The target is the plasmid replication protein RepL domain-containing protein, from bacteria.

Target sequence: MKRLTKTAVSDKIEANKDKIYRISDPIQLAEIFFPAKNAHQKRAAFLAILFEIKNAKDQKLDTTDHISKEYVLGQSSVTKARIKMSRIGLIRKRNGYWIFSSVFGKTLKNLITKIDAYQMPAQTDQEKKRERFYIEMAKNMN

Starting minibinder sequence: DEEEEELVEVLVNILDDDEDLVAIIYVALRFLKNKYFPDATDEELRELAREFMPEYRRELRSIVAAARRRRRQ

The two are predicted to dock like this:
């Protein structure tokens, strides 16, 4: 396993910026949030809702009621996908319209930053002491 | 601020559902896979996501608490 320094990680992040945000395929996102083998309709509904909002005028979709019939999907699957997408901050109903929300992206960016920090080697003696302290805390928890 | 209120609502929703919390951590690890975990399998990334849950749960609770304090002022 290669050891990475904070500077080396920072340089690799800048050089690979487009690769860091390469969940460019919304199918993968749908599979992550609806992983059950038999959830294919919920995954399709996820994509249909996402594309309907994306392609709506001003990206404001006034209803999802047509999606079940237009895409030949169970209404329960459409409803459950919409609820999940709203719960995690991908979409929101605002002023009568379904729109994209920035909250999912902000939550994800915050988390990526935290995970990056956990993978960077400790740079100072104080950081190393803090890591050792966390290990001792974990050992003493039931 | 409407955006801050929405953020708090979403974070509370995620805190209430461990499957969503694990899923969001796993998404973040997928973004980082090619740089830090190139040989990790999807199952290894999912297990790592579970290992991060306690730390990120605390982080999200802190963000929610701070936002609620600001609203009371």
């Amino acid at each position: 396993m290669k050891r990475l320094t904070k500077t080396a990680v920072s340089d690799k992040i800048e050089a690979n910026k487009d690769k860091i945000y390469r969940i460019s395929d919304p199918i993968q996102l749908a599979e992550i949030f609806f992983p059950a083998k038999n959830a294919h309709q919920k995954r399709a509904a996820f994509l249909a809702i996402l594309f309907e909002i994306k392609n709506a005028k001003d990206q404001k979709l006034d209803t999802t009621d047509h999606i079940s019939k237009e895409y030949v999907l169970g209404q329960s699957s459409v409803t459950k996908a919409r609820i999940k997408m709203s719960r995690i901050g991908l979409i929101r109903k605002r002023n009568g319209y379904w729109i994209f929300s920035s909250v999912f992206g902000k939550t994800l960016k915050n988390l990526i930053t935290k995970i990056d920090a956990y993978q960077m080697p400790a740079q100072t003696d104080q950081e190393k002491k803090r890591e050792r302290f966390y290990i001792e805390m974990a050992k003493n928890m039931n | 601020d409407e955006e801050e209120e929405e953020l708090v609502e979403v974070l509370v929703n995620i805190l209430d559902d461990d499957e969503d919390l694990v899923a969001i951590i796993y998404v973040a690890l997928r973004f980082l896979k090619n740089k830090y975990f190139p040989d990790a399998t999807d199952e290894e990334l999912r297990e790592l996501a579970r290992e991060f849950m306690p730390e990120y749960r605390r982080e999200l609770r802190s963000i929610v608490a701070a936002a609620r304090r600001r609203r009371r002022q």

All structures and binding outcomes here are computed predictions, and none has been measured in an experiment.

The first trial makes the substitutions E3Q/E9D in the binder's first helix. This variant's predicted binding underperforms the starting design, which remains the template. Glu3 forms a salt bridge with target Lys106 and a hydrogen bond with Ser102, whereas neutral Gln3 keeps only a hydrogen bond to Lys106. Position 9 has no steady contact in either form. The missing charge is a plausible cause, although the substitutions are not tested separately.

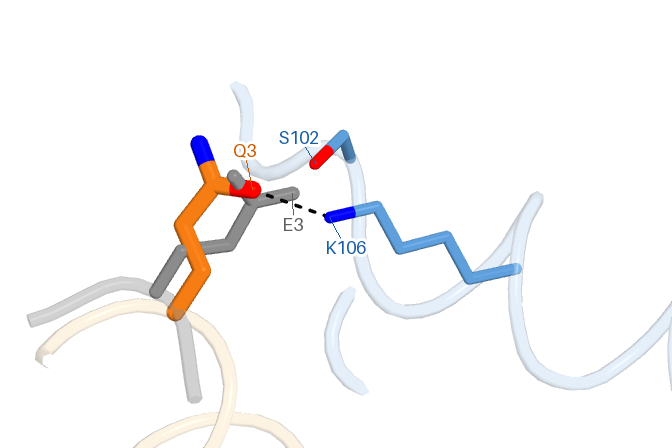
E3Q beside target Ser102 and Lys106, with the old side chain in gray, the new one in orange and target residues in blue. Only one of the repeated predictions is pictured each time, with dashes for its possible hydrogen bonds; the text follows the consensus of the predictions, so the two can differ.

Next comes I24S/F31W, in the second helix. Predicted affinity stands below that of the template, and both are discarded. Ile24 rests against target Phe33 and Leu111, which the small, polar serine only grazes. Phe31 lies among target Tyr21, Arg22, Ile23 and Ile112, while the larger tryptophan meets Asn16 and Ile20 instead. Either change could weaken the hydrophobic fit.

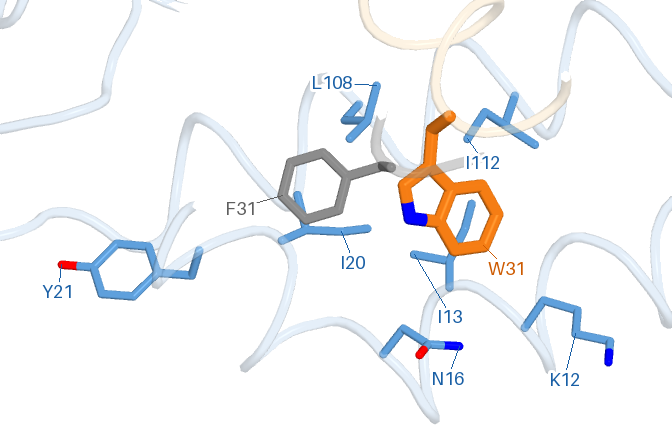
F31W with nearby target residues, including Asn16, Ile20, Tyr21 and Ile112.

Against the target, the V22I variant is predicted to perform on par with the template, so valine stays. Neither side chain at this second-helix position makes steady contact with the target, which probably leaves the extra carbon with nothing to contribute.

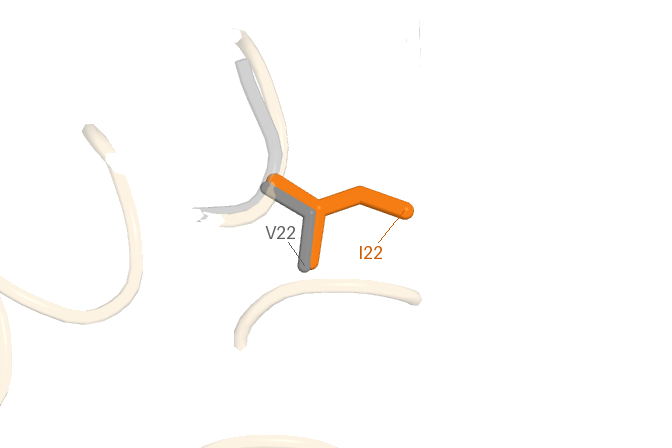
V22I, with the old binder laid onto the new pose and no target residue close enough to draw.

With L7E, in the first helix, modelled binding outperforms the template, and this variant takes its place. Leu7 only brushes target Val103 and Thr107. Glu7 lies against Val103 and forms a salt bridge with Lys106. Glutamate seems to suit this spot because its carbon stem can cover a nonpolar neighbor while its charged tip reaches the lysine.

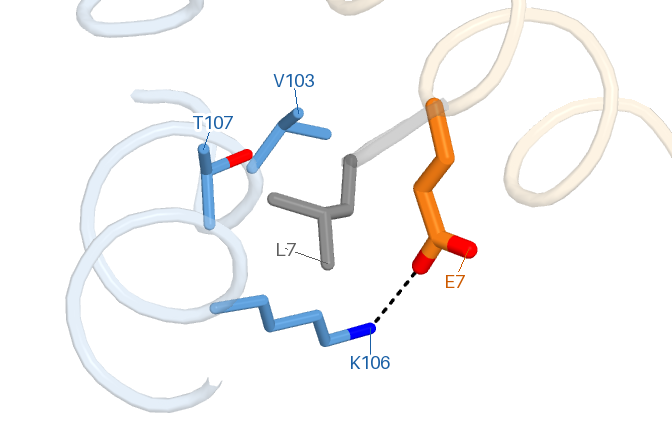
L7E with target Val103, Lys106 and Thr107.

Computed affinity after E6F/L11N stands level with that of the template, and neither is kept. Binder Glu6 touches target Arg92 and Val103, with a salt bridge to the arginine and a hydrogen bond to Ser101. Phe6 gives up those polar bonds but extends the packing to Gly89. Position 11 skims Thr107 before and after. The pose shifts and binder Glu3 pairs with Arg92, so gains and losses may cancel.

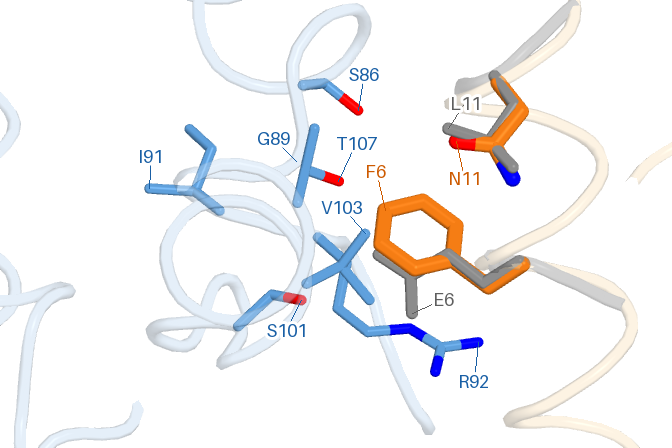
E6F/L11N, with the old binder laid onto the new pose, near target Gly89, Arg92, Ser101, Val103 and Thr107.

The E6R variant is predicted to perform far worse against the target than the template, which keeps Glu6. Arg6 donates a hydrogen bond to the backbone of target Ser86, but it puts a positive charge beside Arg92, where there had been a salt bridge. Repulsion likely contributes to the decline. The binder also moves, and its Glu59 loses a salt bridge to target Lys114.

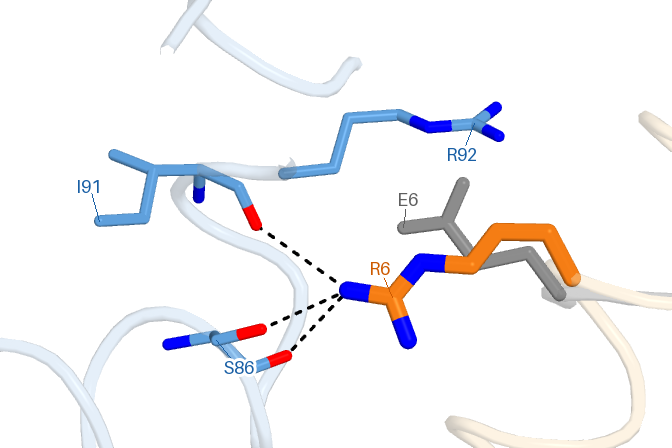
E6R, with the old binder laid onto the new pose, beside target Ser86, Ile91 and Arg92.

The next trial combines E2D/E6F/E59H. Its predicted binding outperforms the template, and all three are carried forward. In a shifted pose, the shorter Asp2 loses the salt bridge that Glu2 made with target Arg94, while binder Glu3 gains one with Arg92. Phe6 again covers target Gly89, Arg92 and Val103. In the third helix, His59 stays against target Lys114 and trades its salt bridge for a hydrogen bond to Asn110. E6F brought no net gain alongside L11N, so no single substitution can take the credit.

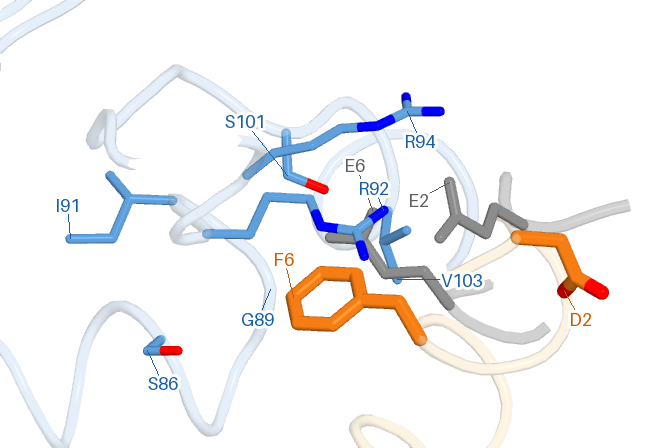
E6F and E2D with target residues including Gly89, Arg92, Arg94 and Val103.

Predicted affinity after H59Y stands below that of the template, so histidine is retained. Tyrosine still leans on target Lys114, but the hydrogen bond to Asn110 disappears and the pose changes. Histidine's compact ring, with its polar nitrogens, may fit between these residues better than the longer tyrosine does.

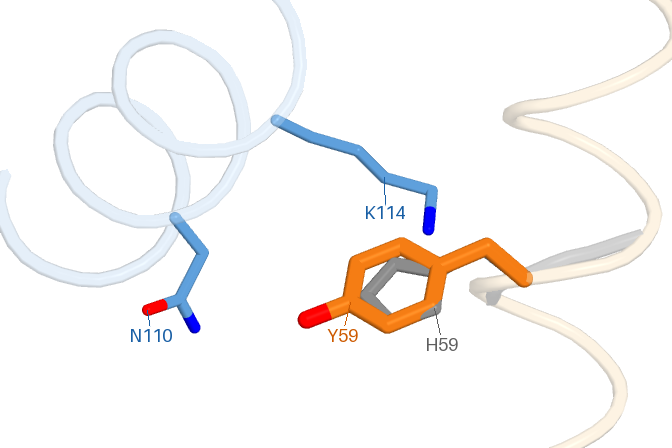
H59Y, with the old binder laid onto the new pose, beside target Asn110 and Lys114.

Against the target, the F6M variant performs far worse than the template in the prediction, and Phe6 stays. Methionine reaches target Arg92 and Val103 but misses Gly89. As the binder shifts, its Glu7, Val10 and Phe31 lose packing against target Lys106, Arg87 and Leu108, respectively. Hydrophobicity alone appears insufficient here, since a flexible methionine offers neither phenylalanine's flat face nor glutamate's attraction to the arginine.

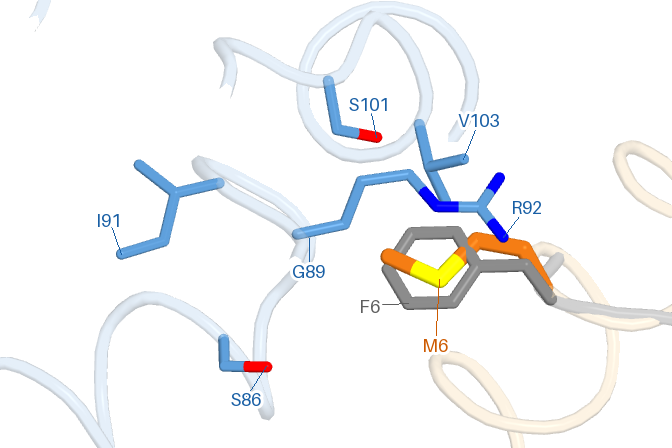
F6M, with the old binder laid onto the new pose, near target Gly89, Arg92 and Val103.

The V10E variant's predicted binding underperforms the template by a wide margin, and it is dropped. In the first helix, Val10 nestles among target Arg87, Ile88, Gly89 and Val103. The variant cannot be placed on the target with confidence, so its contacts are unknown. A reasonable inference is that this snug site cannot accommodate a longer, charged side chain.

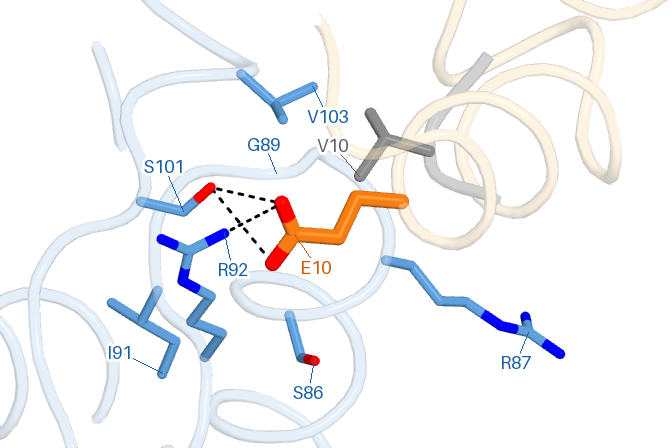
V10E with target residues including Arg87, Gly89 and Val103.

Modelled affinity after Y56M, in the third helix, stands above that of the template, making this variant the new template. Tyr56 rests on target Leu111, whereas Met56 also reaches Lys114 and Ile115. Here flexibility seems useful, letting an unbranched chain follow the surface of the target helix. The gain comes even though binder Glu55 loses its salt bridge with Lys114.

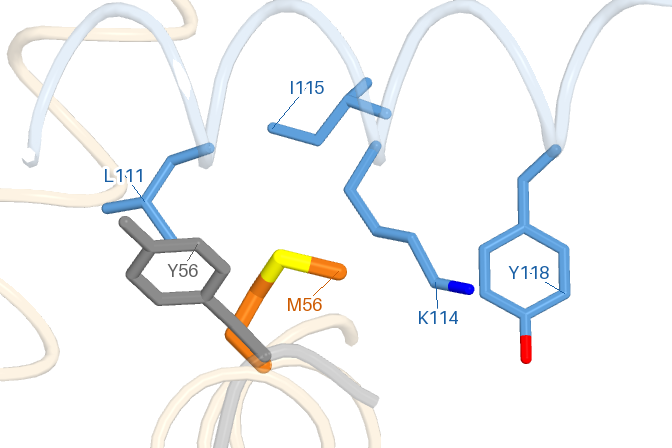
Y56M, with the old binder laid onto the new pose, near target Leu111, Lys114, Ile115 and Tyr118.

Against the target, the D20E variant is expected to perform on par with the template, and Asp20 remains. Both acids at this second-helix position touch target Lys84 and Ile88 and form a salt bridge with the lysine. The longer glutamate also pairs with Arg87, without a clear benefit. An additional salt bridge may be worth little when water competes for both charges.

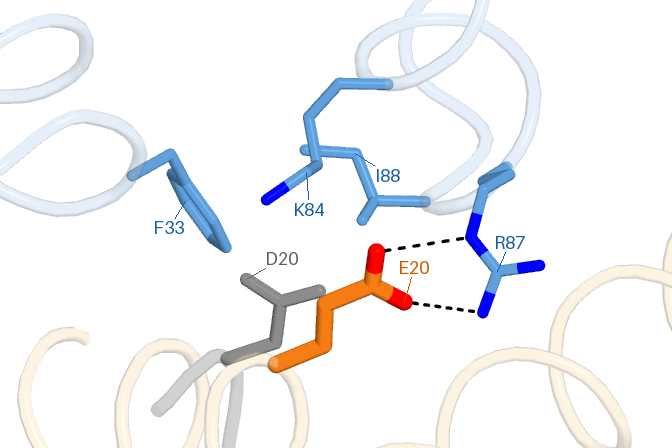
D20E with target Phe33, Lys84, Arg87 and Ile88.

With R30L/F37Y, predicted binding outperforms the template, and both substitutions are adopted. Leu30, in the second helix, gives up arginine's hydrogen bond to target Gln28 and only grazes Ile32. In the following loop, Phe37 has no steady partner, but Tyr37 lies against target Gln119 and hydrogen-bonds to it. The pose adjusts, with binder Lys35 forming a salt bridge to target Asp116 and binder Tyr36 bonding to that residue's backbone. This polar network may explain the gain, though neither substitution is isolated.

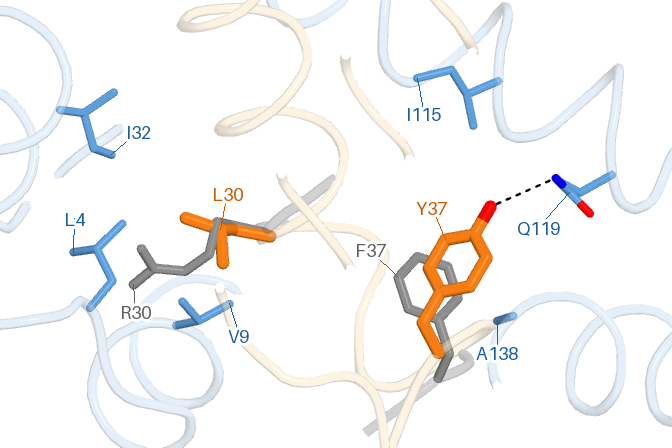
F37Y and R30L, with the old binder laid onto the new pose, near target residues including Ile32, Ile115 and Gln119.

Predicted affinity after E3D stands level with that of the template, which is left unchanged. Binder Glu3 now makes only glancing contact with target Arg92 and Arg94, while Asp3 forms salt bridges with both. Elsewhere, binder Ala28 loses contact with target Leu111. As at position 20, more charge pairing brings no evident advantage.

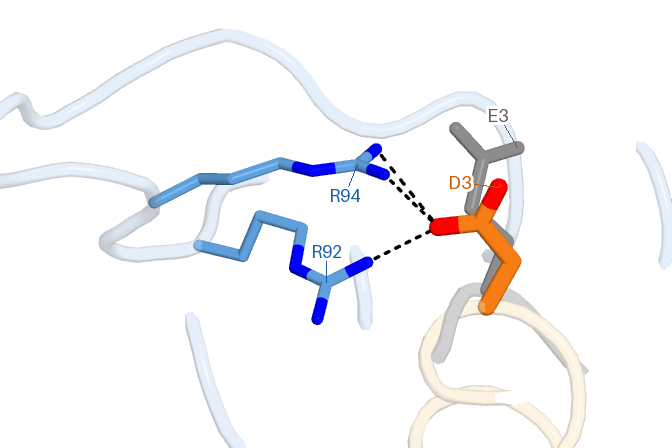
E3D with target Arg92 and Arg94.

The A23I/L30F/F31R variant, altered along the second helix, is predicted to perform worse against the target than the template and is set aside. Ile23 touches target Phe33 just as alanine does, and Phe30 meets Ser10 instead of Ile32. Arg31 keeps target Ile112 but exchanges Ile23 for Glu14. Placing a charge in phenylalanine's hydrophobic site is a likely cost, although the other substitutions may share responsibility.

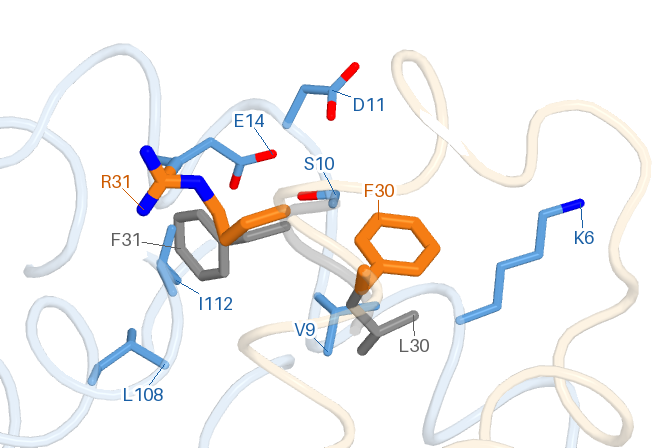
F31R and L30F with target residues including Ser10, Glu14, Leu108 and Ile112.

For A28L/Y37F, computed binding underperforms the template substantially, and neither substitution is kept. Binder Ala28 fits against target Leu111 and Ile112, whereas the bulkier leucine meets Ile20, Leu108 and Leu111. The pose shifts, and binder Ile24 leaves target Phe104, Thr107 and Leu108 for Phe33. Phe37, lacking the hydroxyl, loses target Gln119 and touches Val9. Crowding at position 28 and the lost hydrogen bond could both matter.

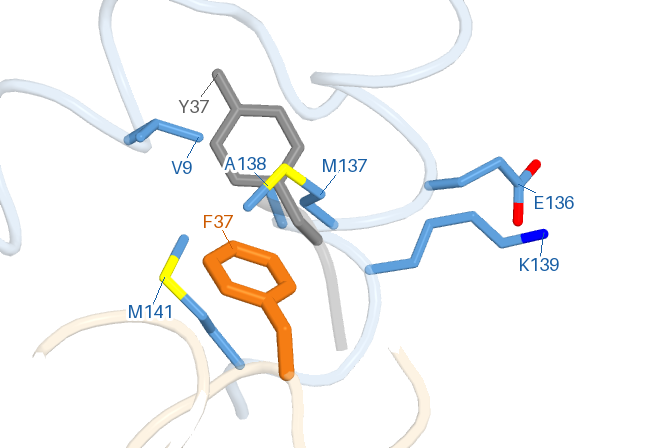
Y37F, with the old binder laid onto the new pose, near target residues including Val9, Ala138 and Met141.

The best design overall carries E2D/E6F/L7E/R30L/F37Y/Y56M/E59H. It has a confidently modelled interface and is predicted to bind far better than the starting design.

Final sequence: DDEEEFEVEVLVNILDDDEDLVAIIYVALLFLKNKYYPDATDEELRELAREFMPEMRRHLRSIVAAARRRRRQ

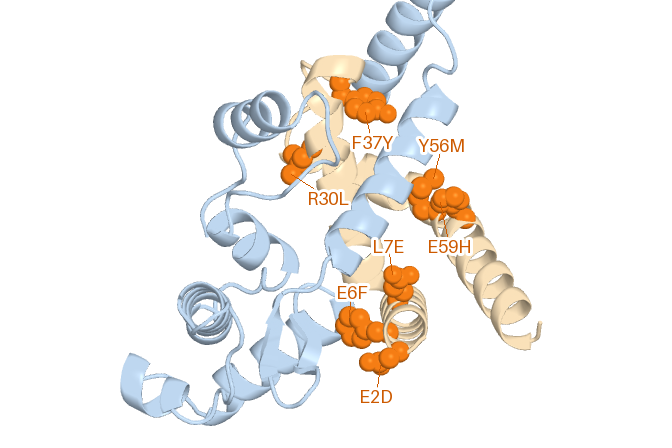
The whole final complex, with the target in pale blue, the binder in pale orange and the side chains that differ from the start as orange spheres.

For this target, the predictions favor a close-fitting hydrophobic center. Binder Ile24, Val27, Ala28, Phe31 and Leu32 cover a surface that includes target Ile23, Leu108, Leu111, Ile112 and Ile115, with a flexible Met56 alongside. The first helix does well with aromatic Phe6 and compact Val10 near target Gly89 and Val103.

Around that center, the predictions favor matched polar groups: Glu7 for target Lys106, acidic residues near Arg92, Arg94 and Lys84, and Lys35, Tyr36 and Tyr37 for Asp116 and Gln119. Histidine is preferred to tyrosine at binder position 59, although its hydrogen bond to target Asn110 is absent from the final model.

The clearest things to avoid are arginine or methionine at position 6 and glutamate at position 10. Serine at 24, leucine at 28 and tryptophan or arginine at 31 are also suspect, though each appears only in combination. Extra salt bridges from positions 3 and 20 bring no clear predicted gain.